Shaping a nanobody against an Acinetobacter D-alanyl-D-alanine dipeptidase

The site on this target, D-alanyl-D-alanine dipeptidase from Acinetobacter, poses a problem of mixed chemistry. Its helices and loops set methionines and aromatic rings among acidic, basic and neutral polar side chains, so a binder has to cover greasy surface without leaving the neighboring polar groups stranded. All structures here are predictions, and every change in binding is a computer model's assessment of them, with nothing measured.

The target sequence is: MYYKNIPMQKHINWDDMFKTRICASNEELINTEILKAHHIWTYPAYFYENIQGALSTCYVRLALIEKLVLVSQALPKGICLMILDGWRPVEVQKHLRENFYSEIQKKYNDLSAMEQHEMLDQFVALPSIDPLRPSPHLTGGSVDVTLCDEHGNILDMGTGFDEIHPLSFTNALEDRKDYNVACKNRRILYWAILSAGFSNLPSEWWHFDYGNQLWAYMTQQDSACYGVVSLDN

The binder, a nanobody of 116 residues, starts as: QVQLVESGGGLVQPGGRLRLSCAASGFTFFGALMQWYRQSPGTERELVAAILFSPDLTDYGDSVKGRFTISRDNAKTTVYLEMNSLKPEDTATYYCSAQSDEGNYWGRGTQVTVSS

Predicted structure:
Amino acid sequence: MYYKNIPMQKHINWDDMFKTRICASNEELINTEILKAHHIWTYPAYFYENIQGALSTCYVRLALIEKLVLVSQALPKGICLMILDGWRPVEVQKHLRENFYSEIQKKYNDLSAMEQHEMLDQFVALPSIDPLRPSPHLTGGSVDVTLCDEHGNILDMGTGFDEIHPLSFTNALEDRKDYNVACKNRRILYWAILSAGFSNLPSEWWHFDYGNQLWAYMTQQDSACYGVVSLDN
Amino acid sequence: QVQLVESGGGLVQPGGRLRLSCAASGFTFFGALMQWYRQSPGTERELVAAILFSPDLTDYGDSVKGRFTISRDNAKTTVYLEMNSLKPEDTATYYCSAQSDEGNYWGRGTQVTVSS
Repeated sequence: MYYKNIPMQKHINWDDMFKTRICASNEELINTEILKAHHIWTYPAYFYENIQGALSTCYVRLALIEKLVLVSQALPKGICLMILDGWRPVEVQKHLRENFYSEIQKKYNDLSAMEQHEMLDQFVALPSIDPLRPSPHLTGGSVDVTLCDEHGNILDMGTGFDEIHPLSFTNALEDRKDYNVACKNRRILYWAILSAGFSNLPSEWWHFDYGNQLWAYMTQQDSACYGVVSLDN
Repeated sequence: QVQLVESGGGLVQPGGRLRLSCAASGFTFFGALMQWYRQSPGTERELVAAILFSPDLTDYGDSVKGRFTISRDNAKTTVYLEMNSLKPEDTATYYCSAQSDEGNYWGRGTQVTVSS
């Protein structure tokens, strides 16, 4: 099962995705550090990258805790799940988008500001707190993950977390004989997480969703469970 | 309607050069991973080159690194493949491909033949 090819994935019409109804849940955000007992690592990547406002741990909706345990149980012996990001404060989403916009301005300085923003929207979600159109990580239903060994050493996935690269598309390694180890590792991650009921964002091998609009769209559900949520009270 | 239309193929001598073009329409071009694949009869299709939205976000198959250059013109929604130092083993049908969250698309291909 874990060695099956990652298929060409369902395409996303983003406007239709955001039309998905949200039947807002009161589920709490839970610190993923409690998953350490289940051989799941938490490595809050943006905190260690010094992104302003980044949390020093990761949070997900309560139901994702149980599902992540199921993912861990589905992984081969000696391979562990590592959580890199979960619930993302809107401030962090804003800073990530600003950094990417700066790159676009450098490389496409001959385009209007409106054209540059249209480009930006295709790769980095708006830091949206709109109750009807939240950015996926603001819902607590998104996780960014990789694989590691029992000592926390990250496995070869072909590209790094959050790397904007042609090879970061989830199935990009399926046609690459020179990426056999990384392709196998991506298949292990992909099928283990999908078996627990998550969906994958096709452009990002590390990004998976449950219960939010993106998940509902990808799995053909009538509604999403998770909308905007705040960590504090 | 999505269209990917390749052009620029042909017959060329070893050591020669060709430039392939792929005119794209009907989808969000900027957000797509644009690719060139090739296939010879009796072989599996192989990746030649890929490019994301920026000139420095590229990848190449091992057999063409240093000889081929992929580029894109986002304003013209066109992708190019500059092929230099062509060898007989580069003979293949070359396909333009687009992959994105919005879908996966293929062109009909253009023939490149490298022969004396």

Residues are numbered sequentially along each chain, with no antibody numbering scheme. The starting nanobody has no reliably predicted position on the target. Each candidate is built on, and compared with, the best so far, which I call the working design.

The first candidate carries D101L in CDR3 and ranks worse. The edit trades a carboxylate for a hydrophobic branch, but neither version settles into a dependable pose, so there are no contacts to explain the drop. The starting sequence remains the working design.

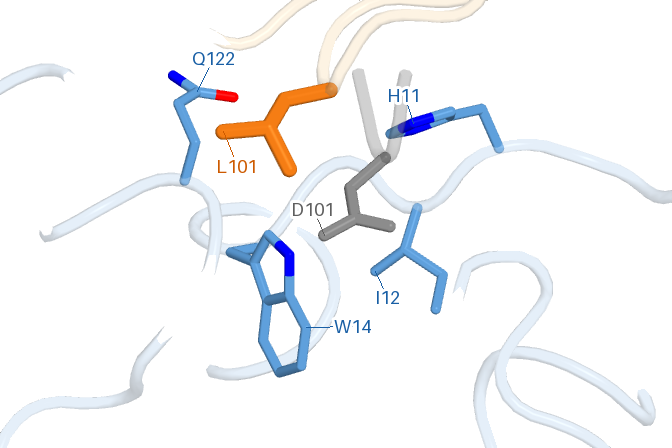
D101L near target H11, I12, W14 and Q122, with the old binder overlaid on the new pose; in all close-ups the old side chain is gray, the new one orange and target residues blue. Only one of the repeated predictions is pictured each time, with dashes for its possible hydrogen bonds; the text goes by what most predictions agree on, which may be fewer bonds.

P55N, in CDR2, is far superior by the score. The nanobody now has a defined pose, in which the backbone of N55 hydrogen bonds to D110 in a target loop. Proline has no amide hydrogen to donate and restricts the shape of the chain, so the gain plausibly owes more to removing proline than to adding the asparagine side chain. The edit is carried forward.

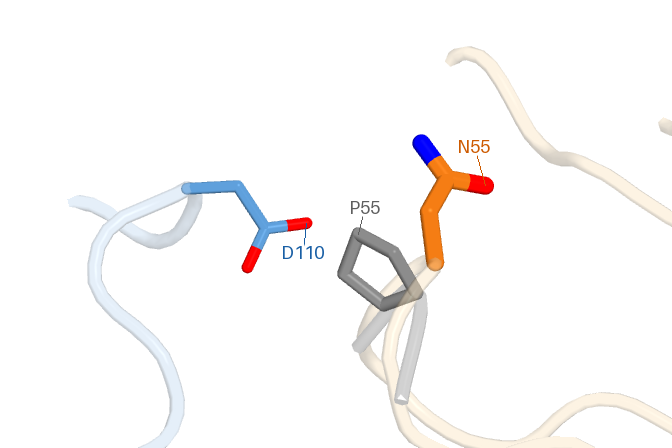
P55N beside target D110, with the old binder overlaid on the new pose.

With D101H, the ranking is essentially unchanged. The aspartate only grazes target H11, I12 and N13, whereas the histidine rests against H11 and N13. Closer contact with this polar stretch apparently brings no net benefit, and the working design keeps D101.

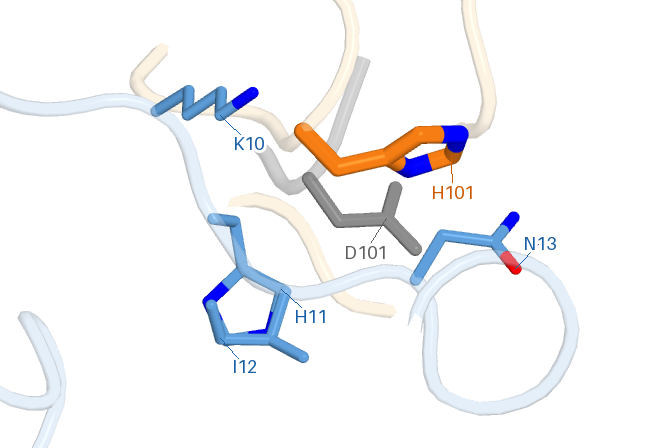
D101H with target K10, H11, I12 and N13.

The next edit, N104I in CDR3, ranks far better. The asparagine lies against target M8 and hydrogen bonds to the backbone of Q9; the isoleucine gives up that bond and packs along M8, Q9 and K10. A branched hydrocarbon suits methionine and the aliphatic stems of glutamine and lysine, which is probably part of the gain.

The rest of the interface adjusts too. Binder Q99 takes over bonding to the target's Q9 backbone, the backbone of binder G31 bonds to target H11, and binder L47 makes a backbone-to-backbone bond with target D175, although binder L52 leaves target P166. The working design now holds P55N and N104I.

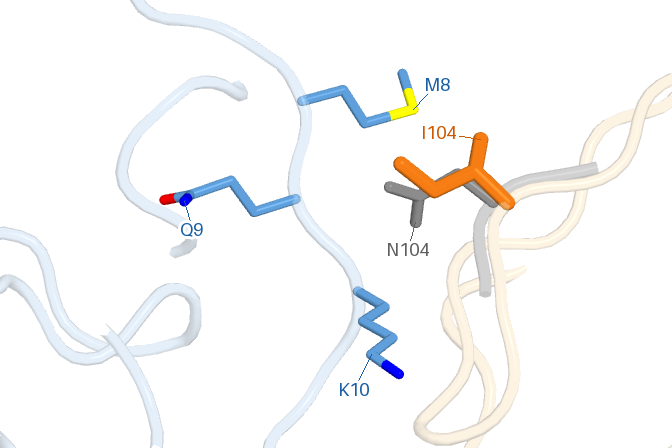
N104I with target M8, Q9 and K10.

G31V, in CDR1, scores about level with the working design. Valine keeps the backbone bond to target H11 and adds packing on Q122, while binder L52 loses its contact with target F123. The gain and loss may simply cancel, and the edit is not adopted here.

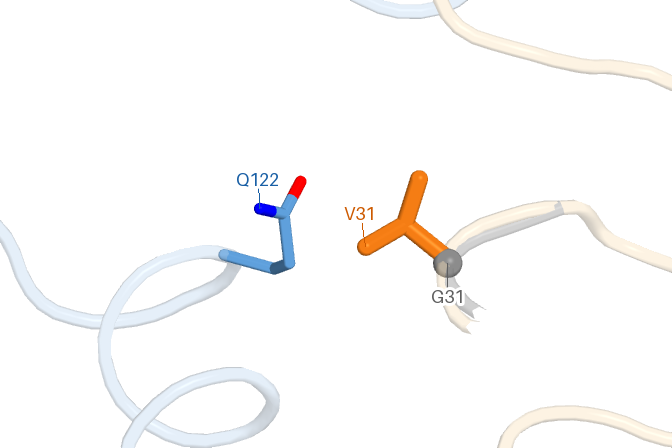
G31V beside target Q122.

A candidate combining L57A in CDR2 with G103Y in CDR3 is far inferior by the score. The leucine packs against target Y108, I164 and P166, a hydrophobic patch that alanine is too short to do more than skim. The tyrosine gets little for its bulk, brushing target H11 where the glycine brushed K10. Some packing appears elsewhere, including binder F53 on target I164, but the backbone bonds from binder G31 and L47 disappear. Losing the leucine is a reasonable suspect, though the two edits cannot be separated. Neither is kept.

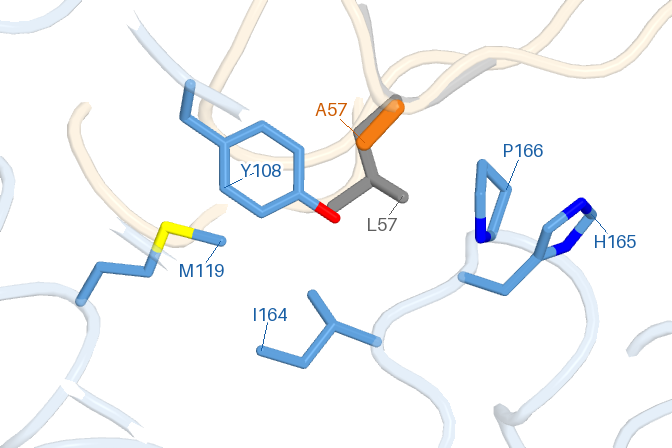
L57A with target Y108, M119, I164, H165 and P166.

T28N in CDR1 makes no appreciable difference to the rank. The threonine has no persistent partner, and the asparagine just reaches the edge of target E118 and Q122. So light a touch seems to count for little, and the working design stays as it is.

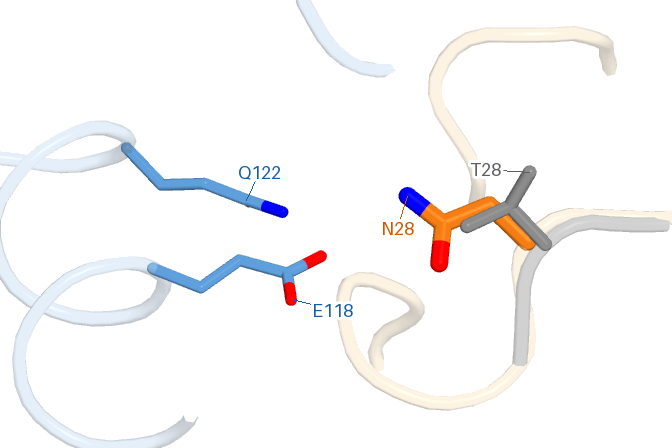
T28N near target E118 and Q122.

Next comes D56G in CDR2, which ranks far worse. The aspartate packs on target Y108 but also sits near the like charge of D110, so one might expect its removal to help. Instead the nanobody no longer has a trustworthy pose. Glycine removes the packing and loosens the backbone right beside binder N55, and either effect could outweigh the relief from repulsion. D56 is retained.

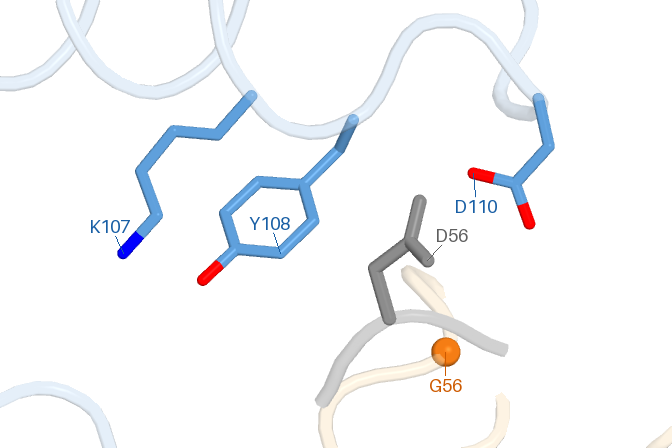
D56G with target K107, Y108 and D110, the variant overlaid on the earlier design's pose.

Made together, T28N and G31V are superior by the score. N28 now hydrogen bonds to target E118, where threonine had no steady contact. Position 31 exchanges its backbone bond to target H11 for valine packing on H11, E118 and Q122. Further off, binder Q99 gains a hydrogen bond to target N171, while binder L47 loses its backbone bond to D175 and binder L52 its packing on F123.

Each edit alone was neutral on this same background, so the improvement belongs to the pair. Perhaps the valine seats CDR1 against the target helix in a way that brings the asparagine amide within reach of the glutamate. Both join P55N and N104I in the working design.

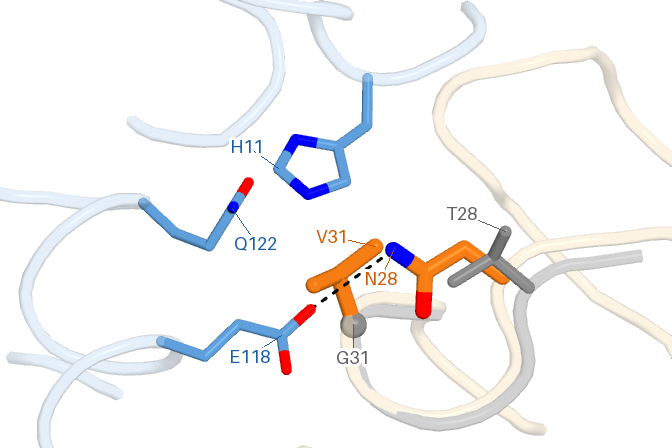
G31V and T28N with target H11, E118 and Q122.

I104H ranks far worse. In the current pose the isoleucine covers target M8 and Q9, and the histidine keeps only M8. Binder Q99 also loses its bond to target N171, and binder D101 comes away from H11 and N13. A flat, polar ring seems a poor substitute for the aliphatic branch, with effects that spread along CDR3. The isoleucine stays.

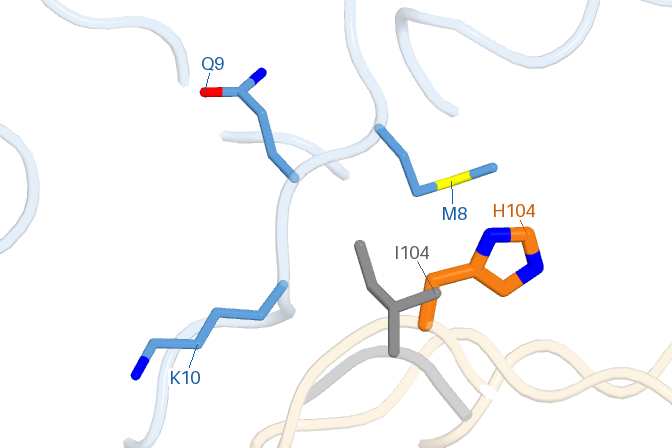
I104H with target M8, Q9 and K10.

The candidate with F30Y in CDR1 is inferior by the score. Phenylalanine lies across target L111, E115, E118 and M119. Tyrosine gains a hydrogen bond to the E115 backbone and still packs on both glutamates, but it leaves the hydrophobic L111 and M119. Binder L52 regains target F123, yet the bonds from binder N28 to E118 and from binder Q99 to N171 are lost. Satisfying the hydroxyl probably draws the ring out of its better position, and F30 is kept.

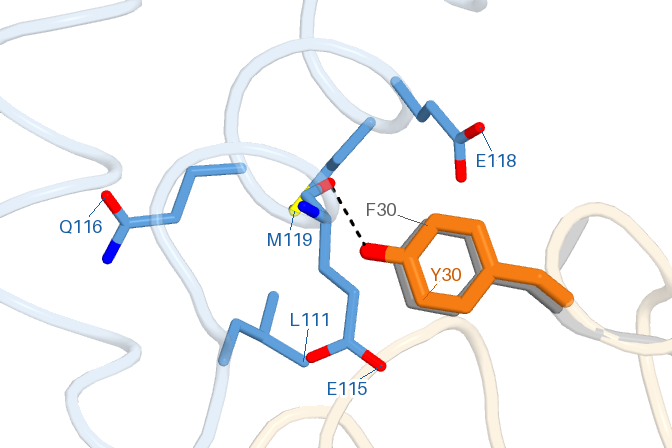
F30Y with target L111, E115, Q116, E118 and M119.

Putting D59W into CDR2 gives a far worse rank. The aspartate forms a salt bridge with target R176 and packs on H165, P166 and L167. Tryptophan touches H165, L167 and R176 but cannot pair with the arginine's charge. The hydrogen bonds from binder Y37 to target D175 and from the binder Y60 backbone to R176 also go, as does binder V31's contact with H11. This spot appears to favor a small anion over more hydrophobic surface, so the edit is dropped.

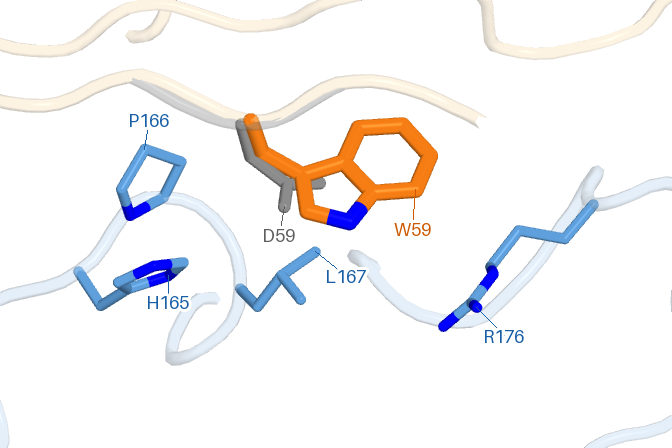
D59W with target H165, P166, L167 and R176.

F30P is far inferior to the working design by the score. In place of the phenyl ring's broad contact from target L111 to M119, proline makes only a glancing one with E118. Binder N74 picks up a bond to target E115 and binder L52 returns to F123, but binder V31 slips off H11 and binder Q99 loses N171. Together with the tyrosine result, this suggests that position 30 needs to reach the leucine and methionine. The phenylalanine remains.

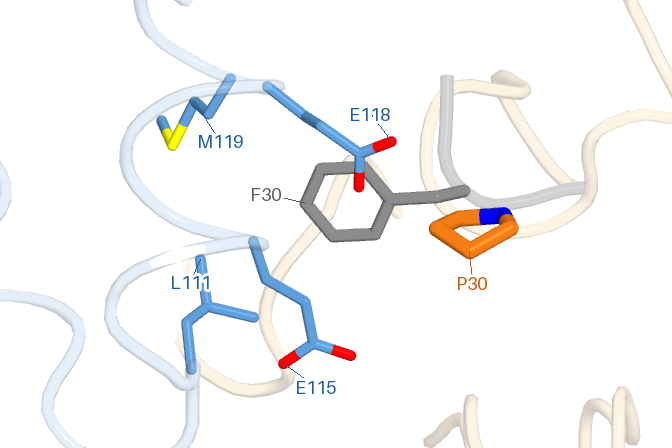
F30P with target L111, E115, E118 and M119.

One residue along, V31P leaves the score about where it was. Of the valine's partners, target H11, E118 and Q122, proline keeps only Q122, and binder N28 no longer bonds to E118. The contacts do not explain why this costs so little, and they caution against crediting the earlier paired gain to that hydrogen bond alone. The working design keeps valine.

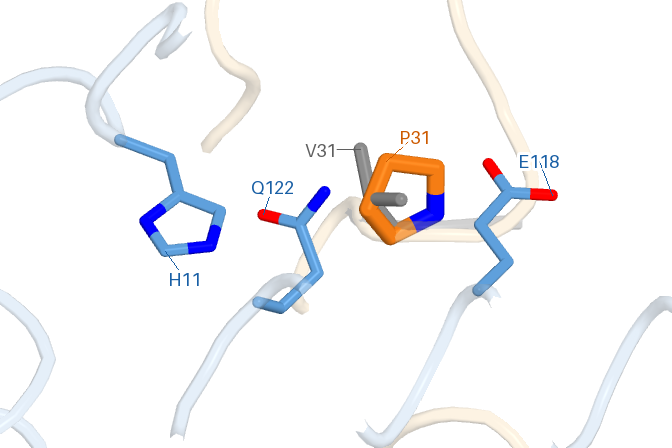
V31P with target H11, E118 and Q122.

A candidate carrying N55P and D101S ranks far worse. Serine packs on target H11 and N13 much as the aspartate does. The restored proline has no lasting contact, so the backbone bond to target D110 is gone, along with the bond from neighboring binder S54 to the same residue. Binder L52 and F53 shift their packing, and binder V31 leaves H11. Given the earlier P55N result, proline is the likelier cause, although D101S is never tested alone. Neither edit is adopted.

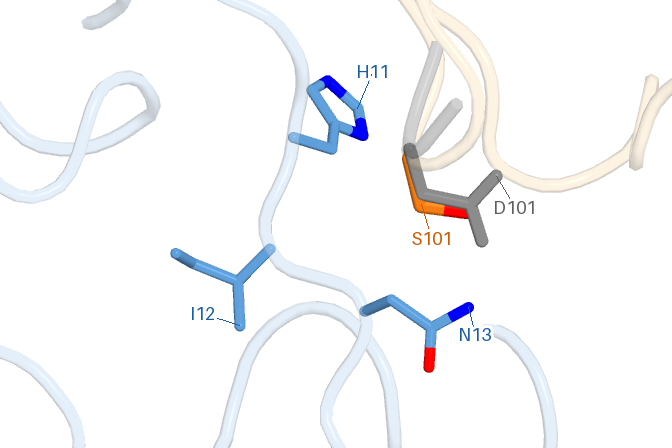
D101S with target H11, I12 and N13.

With I104W, the design is inferior by the score. Like histidine, tryptophan holds target M8 but loses Q9. Binder Q99 gains a backbone bond to target H11 while giving up its bond to the Q9 backbone and its packing on F169, and binder V31 loses H11. Shape evidently matters as well as hydrophobicity, since this large ring seems to displace its neighbors. The edit is not kept.

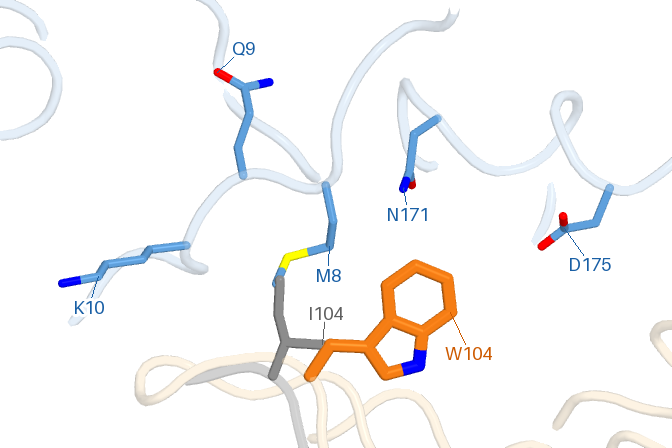
I104W with target M8, Q9, K10, N171 and D175.

The best design overall is therefore the one with T28N, G31V, P55N and N104I. It ranks far better than the start and has a confidently predicted interface.

Its sequence is: QVQLVESGGGLVQPGGRLRLSCAASGFNFFVALMQWYRQSPGTERELVAAILFSNDLTDYGDSVKGRFTISRDNAKTTVYLEMNSLKPEDTATYYCSAQSDEGIYWGRGTQVTVSS

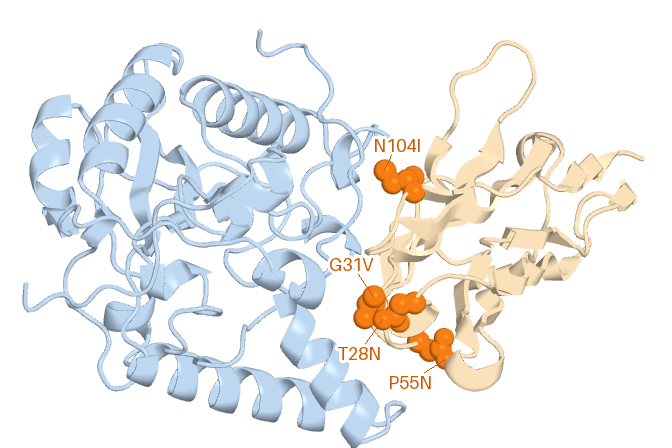
The whole final complex, with the target pale blue, the binder pale orange and the side chains that differ from the start as orange spheres.

For this target, the predictions favor compact nonpolar packing framed by well-placed polar groups. In CDR2, they favor a backbone at 55 that can hydrogen bond to target D110, aspartate over glycine at 56 against target Y108, and a small acid at 59 for target R176. Leucine at 57 fits the target's Y108, I164 and P166 patch, though its contribution is not isolated. Binder L33, L52 and F53 supply further modelled packing around target P166, F169, M119 and F123, but are never edited.

In CDR1, the preference is for a plain phenyl ring at 30 reaching target L111 and M119, with asparagine at 28 paired with valine at 31, where proline does about as well. In CDR3, it is for a branched aliphatic side chain at 104 on target M8 and Q9, leaving room for binder Q99 to make its hydrogen bonds; position 101 offers no gain among the edits tried.

The predictions argue against proline at 30 or 55, tyrosine at 30, glycine at 56, tryptophan at 59, and aromatic rings or the original asparagine at 104. They also discourage judging an edit by one added hydrogen bond or one removed repulsion, since the packing surrendered in exchange may matter more.